# Fitting a helical minibinder to a Thiocystis response regulatory domain

The site posed a mixed chemical problem: exposed methionine and leucine side chains lay among arginines, next to a strand and loop with backbone groups open to hydrogen bonding. Any partner covering such a surface must displace water from greasy and polar groups alike. The target was the response regulatory domain of the uncharacterized 76.5 kDa protein in the phbC 3' region of Thiocystis violacea.

Target sequence: RVLYLGSDQGLMRDLTALVEPKSVQLVQLGSASALAQELRRLAPEVVILDAAAVSVEGGLAAFLGTLYGGEAFHPRAICIARAGSGEDRMEQRLAALRAGAASYLVPPISVKRLASRVLRMC

Starting binder sequence: SDGKSIKELRAQLRIIMKELRRLDAKNDFFGDRSEEKHERFNDAINSTFNIYLAVERRLNRAIAKALGLN

Predicted starting complex, target first:
Amino acid sequence: RVLYLGSDQGLMRDLTALVEPKSVQLVQLGSASALAQELRRLAPEVVILDAAAVSVEGGLAAFLGTLYGGEAFHPRAICIARAGSGEDRMEQRLAALRAGAASYLVPPISVKRLASRVLRMC
Amino acid sequence: SDGKSIKELRAQLRIIMKELRRLDAKNDFFGDRSEEKHERFNDAINSTFNIYLAVERRLNRAIAKALGLN
């Protein structure tokens, strides 16, 4: 089971089409506040975190610190960078990886390769 | 491997950071030019940063030992 925190409907549709035939269920969440509840309920192996949907102080790194601050469950996180953040992209990538992200991807995103990454992590 | 000084470990971190910046520039350059290369450099950055973190942990242990915080 995989959670997608983001609002990209095209990505959600295309990724679902690629992973559901492999018995992987993809669930979309529009809000970071819903993620903690769904992590406990679904116990996903992978979460995909769109930086644009993580509107918290400190960005993805702060969010990952909150996500992994508990001891009960630690899904592998695939992070997707915000579009247009080129100058600070390196700093943001390192902060996310230091906070525990398994991968940090910069748009444009290949849905086929994202699906492949998800399936390898499951 | 355990014989490296704080000075040597700091030099290693600087070298690895320079490589990370080079890879990041390549990743950005290929973002709208080659999906395959963009993903390859993305993977290389992630792998290289794992090496950076390993060296950083060794440096932090060496500093703590030098300060008597074992």

All structures and outcomes here came from computational prediction, and none was measured.

The 70-residue binder presented two helices. The first lay against target Arg89, Met90 and Leu94, while the second ran from target Arg113 and Arg117, past Val106 and Arg93, to Leu97 and Arg98. Every residue numbered above 70 here belongs to the target, and the rest to the binder. Each mutant was made from, and compared with, the best design so far, called the baseline.

## His38Tyr

With His38Tyr, the predicted association with the target deteriorated. His38, on the second helix, had rested against target Val106 and hydrogen-bonded to its backbone. The mutant could not be placed reliably, but tyrosine probably held its polar group too far out to replace that bond. The edit was dropped.

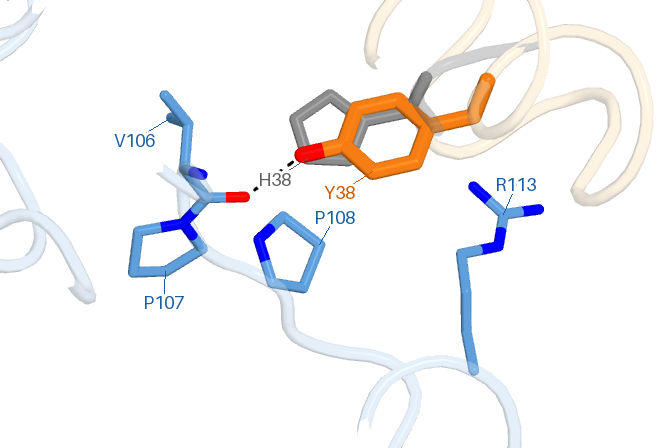
His38Tyr near target Val106, Pro107, Pro108 and Arg113, with the old side chain in gray, the new one in orange and target residues in blue. Dashes in these pictures mark polar contacts in a single prediction; the text follows the consensus of the predictions, so the two can differ.

## Arg21His + Ile45Val

Our model estimated that Arg21His + Ile45Val diminished binding, so the baseline stood. Arg21, on the first helix, had only grazed target Met90, while Ile45, on the second, lay against target Arg93. Valine may have covered less of the arginine's aliphatic stem, but with paired edits and an uncertain structure, the cause remained open.

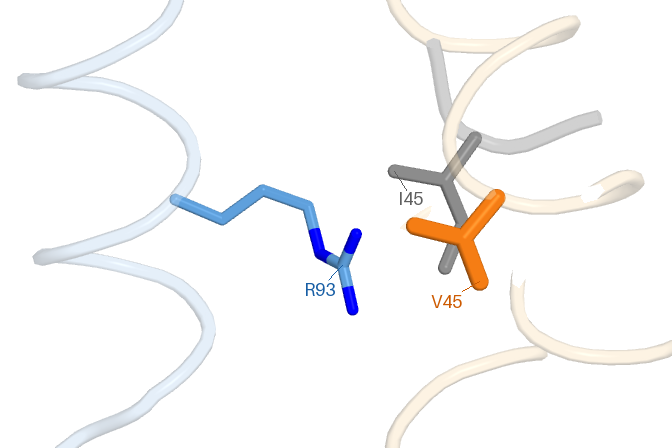
Ile45Val beside target Arg93.

## Glu56Trp

Following Glu56Trp, the modelled complex was less stable, and glutamate stayed. Glu56, toward the far end of the second helix, had formed a salt bridge with target Arg98. A neutral indole cannot supply that pairing, which may have mattered in this starting background, although no dependable structure showed where the ring went.

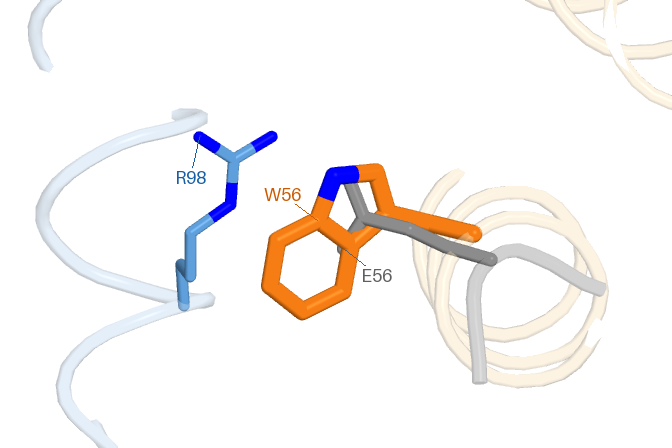
Glu56Trp beside target Arg98.

## Asn42Val

Swapped into the baseline, Asn42Val impaired predicted binding and was discarded. From the second helix, Asn42 had hydrogen-bonded to target Arg93 and the backbone of Tyr104 while touching Leu105. The mutant's placement was uncertain, but valine has no side-chain donor or acceptor and would presumably leave those polar partners unsatisfied.

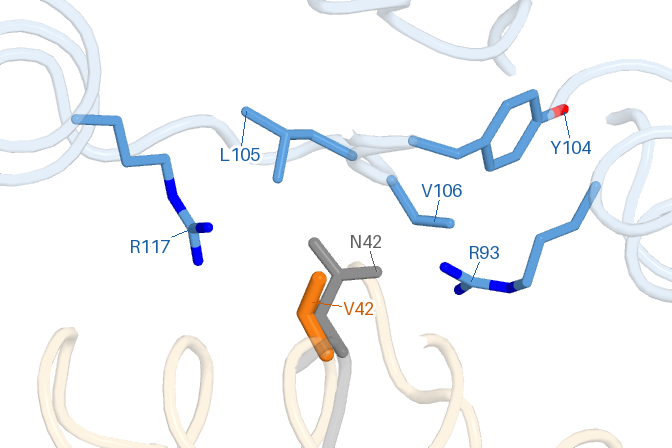
Asn42Val laid onto the baseline's pose, with target Arg93, Tyr104, Leu105, Val106 and Arg117.

## His38Tyr + Glu56Asp

Introduced together, His38Tyr + Glu56Asp gave a severely compromised predicted affinity, and neither was kept. No trustworthy arrangement emerged. The loss was greater than with His38Tyr alone, suggesting that the shorter aspartate reached target Arg98 poorly and compounded the disturbance at the backbone of target Val106.

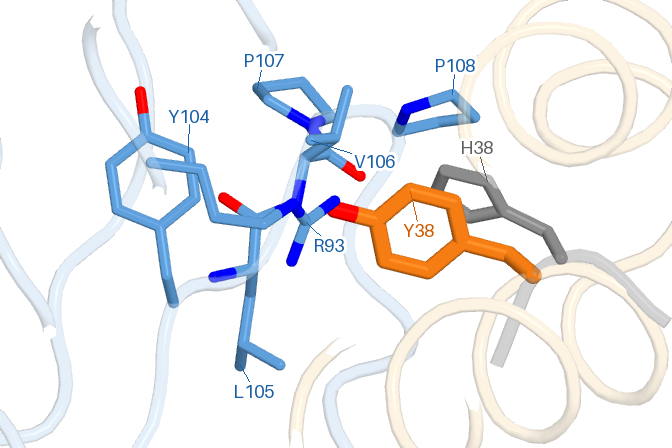
His38Tyr laid onto the baseline's pose, with target Arg93 and Tyr104 through Pro108.

## Leu20Gln + His38Phe

With Leu20Gln + His38Phe, the computed association deteriorated sharply, leaving the baseline in place. Glutamine put a polar amide where Leu20, on the first helix, had covered target Met90, and phenylalanine lacked the ring nitrogen that bonded to target Val106. Either could have hurt, and the complex was too poorly defined to say more.

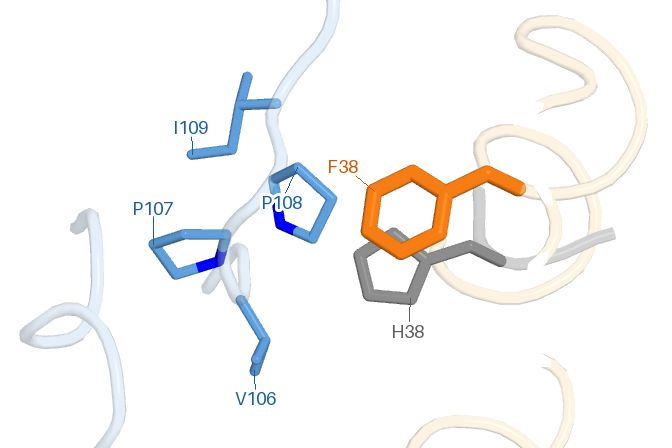
His38Phe near target Val106, Pro107, Pro108 and Ile109.

## Asn27Met + Phe49Leu

Our model estimated that Asn27Met + Phe49Leu boosted binding, and this mutant became the baseline. Asn27, on the first helix, had scarcely reached target Arg93 and Val106, whereas methionine settled against Val106. On the second helix, Phe49 had covered target Leu94, Leu97 and Arg98; leucine kept the leucine contacts and exchanged Arg98 for Met90 and Arg93.

Elsewhere, binder Arg21 gained a salt bridge to target Asp88, Ile45 met target Met90 and Tyr52 met target Leu94, though His38 lost its packing against Val106. A closer nonpolar fit seemed likely, but neither edit could be credited alone.

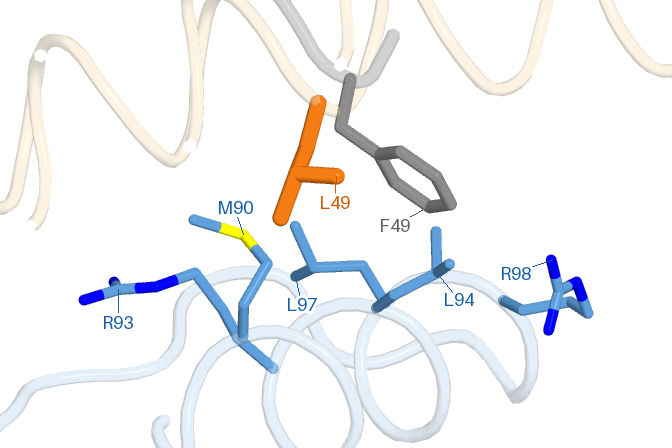
Phe49Leu among target Met90, Arg93, Leu94, Leu97 and Arg98.

## Asn42Leu

Following Asn42Leu, the predicted complex was far less stable, so asparagine remained. In this baseline, Asn42 touched target Leu105 and hydrogen-bonded to Arg93 and the Val106 backbone. Leucine roughly mimics asparagine's shape without its polarity, so even without a reliable mutant structure, the result pointed to the amide.

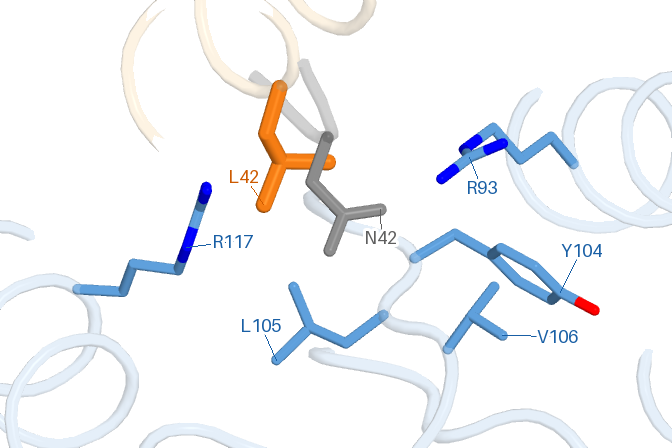
Asn42Leu near target Arg93, Tyr104, Leu105, Val106 and Arg117.

## Asn42Ile + Leu53Tyr

Swapped into the baseline, Asn42Ile + Leu53Tyr greatly impaired computed binding and was set aside. Isoleucine again removed the amide, while tyrosine added bulk where Leu53, on the second helix, met target Leu94, Leu97 and Arg98. The binder found no clear seat. Losing Asn42 could have sufficed, so little could be concluded about the tyrosine.

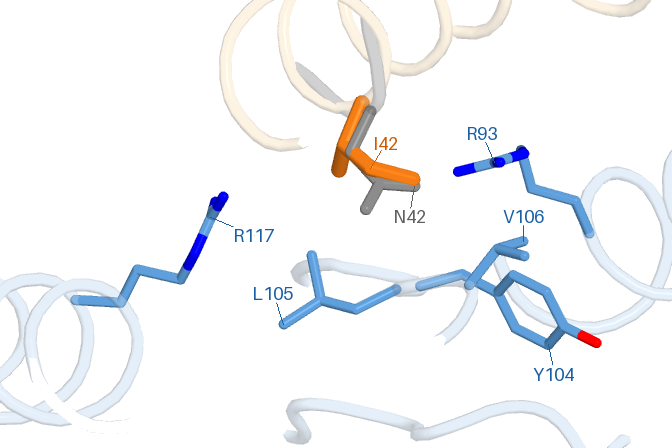
Asn42Ile laid onto the baseline's pose, with target Arg93, Tyr104, Leu105, Val106 and Arg117.

## Gly31Ala

Introduced into the binder, Gly31Ala gave an improved predicted affinity and was carried forward. Gly31, late in the first helix, had no persistent target contact. Alanine merely brushed target Pro108, and binder Met17 gained contact with target Met90. These changes explained little; alanine's stronger preference for helices may have steadied the binder.

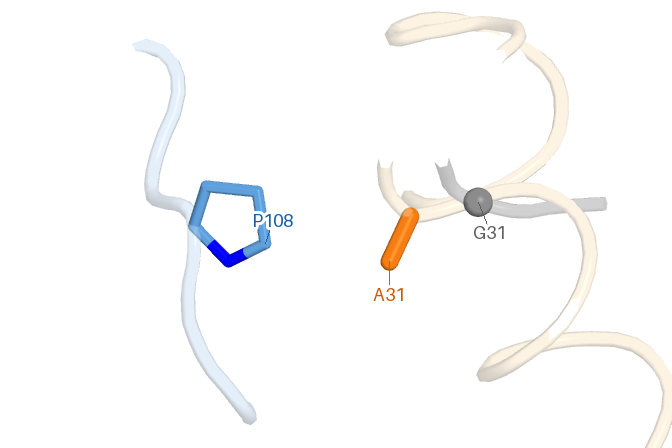
Gly31Ala beside target Pro108.

## Arg21Tyr + Leu53Ile

With Arg21Tyr + Leu53Ile, the modelled association improved, and both edits entered the baseline. Position 21 traded its salt bridge with target Asp88 for packing against Met90, whose polarizable sulfur suits an aromatic neighbor. Ile53 touched target Leu94, Leu97 and Arg98, just as leucine had.

Binder Glu39 gained a salt bridge to target Arg113, and Asn42 added a backbone hydrogen bond with Arg93 and contact with Val106. Binder Met17 and Leu49 let go of Met90. The benefit could not be divided between the edits.

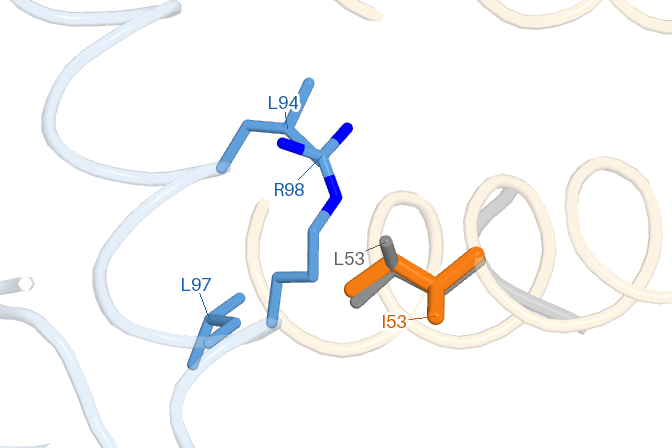
Leu53Ile against target Leu94, Leu97 and Arg98.

## Met27Ala

Our model estimated that Met27Ala diminished binding, so methionine was retained. Met27 had spanned target Arg89 and Val106, and alanine held on to neither. Binder Asn42 also lost its Leu105 contact and its bond to the Val106 backbone, and Glu36 left target Arg113, although Leu49 regained Met90. The long side chain apparently helped seat its neighbors too.

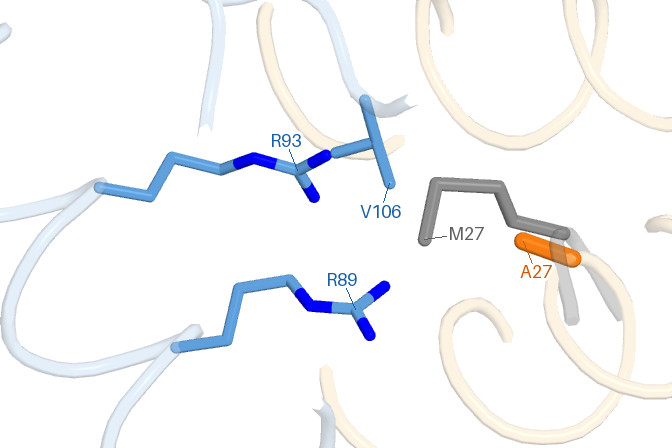
Met27Ala near target Arg89, Arg93 and Val106.

## Tyr21Thr + Leu49Ser

Following Tyr21Thr + Leu49Ser, the computed complex was about equally stable, and the baseline was unchanged. Threonine lost tyrosine's contact with target Met90. Where leucine had covered target Arg93, Leu94 and Leu97, serine only skimmed those residues and Met90. Binder Glu36 and Asn42 also shed some contacts. However, Asn42 gained a bond to the target Tyr104 backbone and Asn46 settled against that residue, which may have compensated.

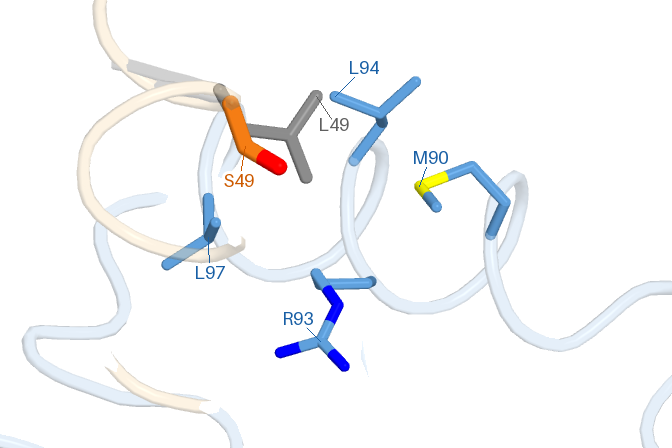
Leu49Ser among target Met90, Arg93, Leu94 and Leu97.

## Asp43Glu + Leu49Arg

Swapped into the baseline, Asp43Glu + Leu49Arg badly impaired predicted binding and was dropped. Glutamate lengthened a second-helix side chain already paired with target Arg117, while arginine brought positive charge to target Leu94 and Leu97, close to Arg93. Charge burial, repulsion or a strained salt bridge were all plausible, but the geometry was unresolved.

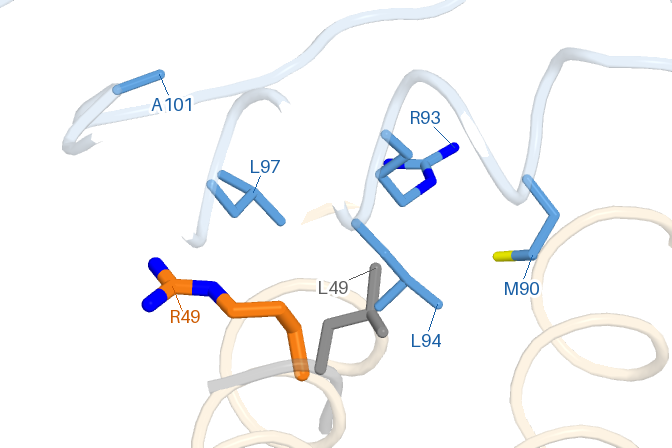
Leu49Arg near target Met90, Arg93, Leu94, Leu97 and Ala101.

## Tyr21Leu + His38Phe

Introduced together, Tyr21Leu + His38Phe gave a much weaker expected affinity, and neither was adopted. Leu21 hardly reached target Met90. His38 had touched target Pro108 and bonded to the Val106 backbone; phenylalanine lay across Val106, Pro107 and Pro108 without that bond. Binder Asn42 also lost its bond to Val106 and its backbone bond with Arg93. Since Tyr21 had been replaceable in another pair, the lost polar contacts seemed the likelier cause.

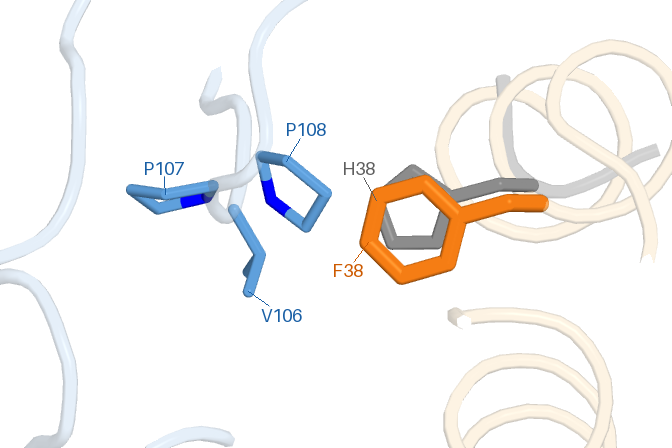
His38Phe against target Val106, Pro107 and Pro108.

## Asn42Tyr + Ile53Gln

With Asn42Tyr + Ile53Gln, the predicted association deteriorated steeply, and the baseline stood. A bulky ring replaced the compact amide between target Arg93 and Val106, and a polar group replaced the hydrocarbon facing target Leu94, Leu97 and Arg98. No convincing complex formed, but the loss agreed with the other replacements of Asn42.

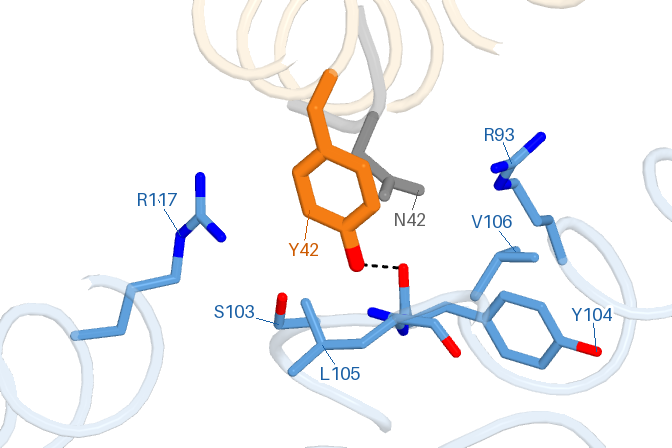
Asn42Tyr near target Arg93, Ser103 through Val106, and Arg117.

## Arg57Glu

Our model estimated that Arg57Glu left binding about the same, and it was not kept. Arg57, on the second helix, had only glanced off target Arg98, and glutamate made no lasting contact. An acid near an arginine might look attractive, but this position was probably too peripheral for its charge to matter.

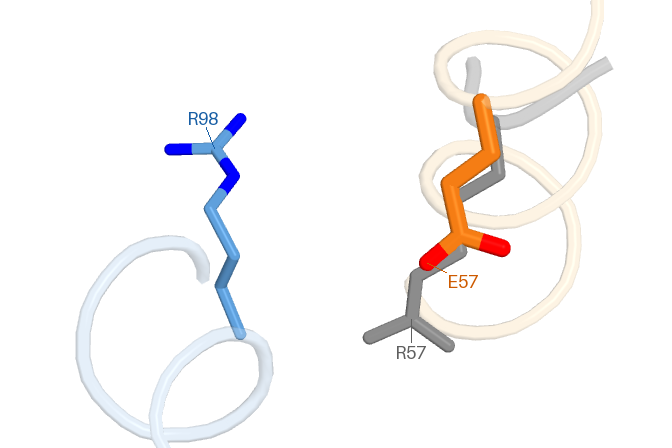
Arg57Glu near target Arg98.

## Ile45Glu + Leu49Asp

Following Ile45Glu + Leu49Asp, the predicted complex was far less stable, and both edits were discarded. Ile45 had rested on target Met90 and Arg93, and Leu49, one turn along the second helix, on target Arg93, Leu94 and Leu97. The mutant could not be positioned with any certainty. Stripping water from two neighboring carboxylates on this largely nonpolar patch probably cost more than pairing with target Arg93 could repay, though neither edit was tested alone.

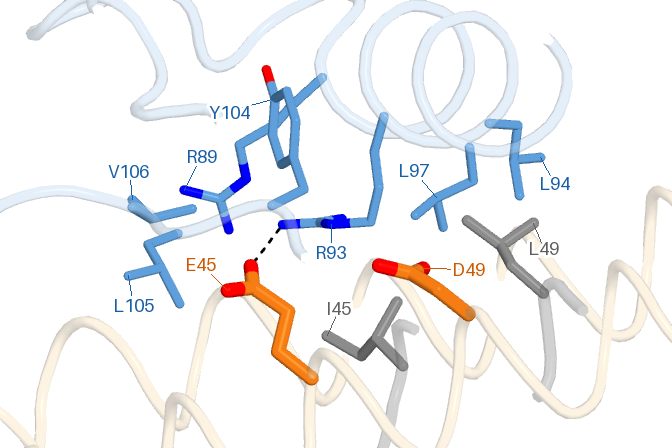
Ile45Glu + Leu49Asp near target Arg89, Arg93, Leu94, Leu97 and Tyr104 through Val106.

## Tyr21Trp + Glu56Trp

Swapped into the baseline, Tyr21Trp + Glu56Trp left modelled binding about the same and was not carried forward. Trp21 preserved the contact with target Met90, Trp56 lay against target Arg98 in place of the salt bridge, and binder Asn42 lost its packing against Val106. Glu56Trp alone had hurt the starting design, so perhaps the remodelled interface tolerated it better, or Trp21 offset its cost.

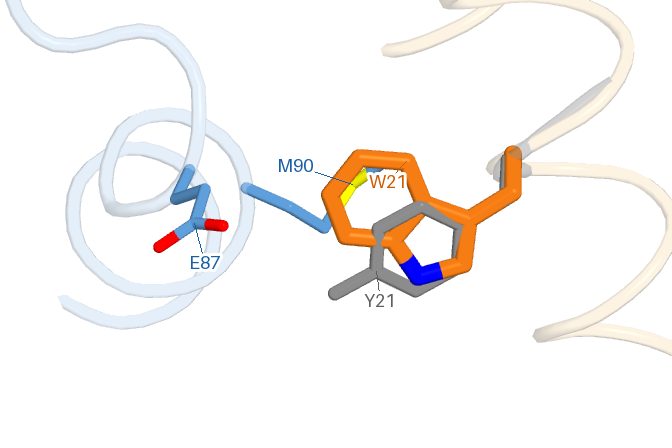
Tyr21Trp beside target Glu87 and Met90.

## Arg21Tyr + Asn27Met + Gly31Ala + Phe49Leu + Leu53Ile

The best design of the series carried these five edits, and its predicted binding was far better than that of the start, with a confidently modelled interface.

Final binder sequence: SDGKSIKELRAQLRIIMKELYRLDAKMDFFADRSEEKHERFNDAINSTLNIYIAVERRLNRAIAKALGLN

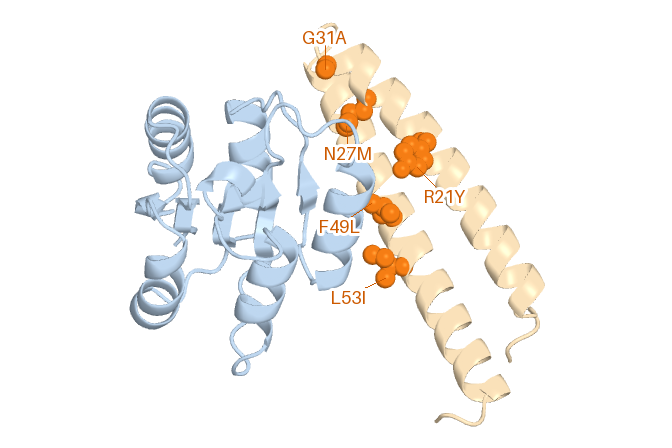
The whole final complex, with the target in pale blue, the binder in pale orange and side chains that differ from the start as orange spheres.

## What this target wants from a binder

The predictions most consistently favored compact hydrogen-bonding side chains facing the target's strand and loop: His38 for the Val106 backbone, and Asn42 between that backbone and Arg93. Every mutant replacing either fared worse, even when a new ring made broader contact. Binder Asn46 extended this network to target Tyr104 but was never varied.

Around that polar center, they favored nonpolar cover: a long methionine at position 27 against target Arg89 and Val106, Leu20 and an aromatic residue at 21 over Met90, and aliphatic residues at 45, 49 and 53 along the target helix, with alanine over glycine at 31. Much of this evidence came from paired edits, and positions 21 and 49 together tolerated small polar residues.

At the rim, the favored design kept Asp24 and Asp28 for target Arg89, Glu39 for Arg113 and Arg117, Asp43 for Arg117, and Glu56 for Arg98, though the need for Glu56 depended on context and an extra acid at 57 added nothing. The predictions argued against charge at positions 45 and 49, tested only in pairs, and most firmly against trading the hydrogen bonds at 38 and 42 for hydrophobic bulk.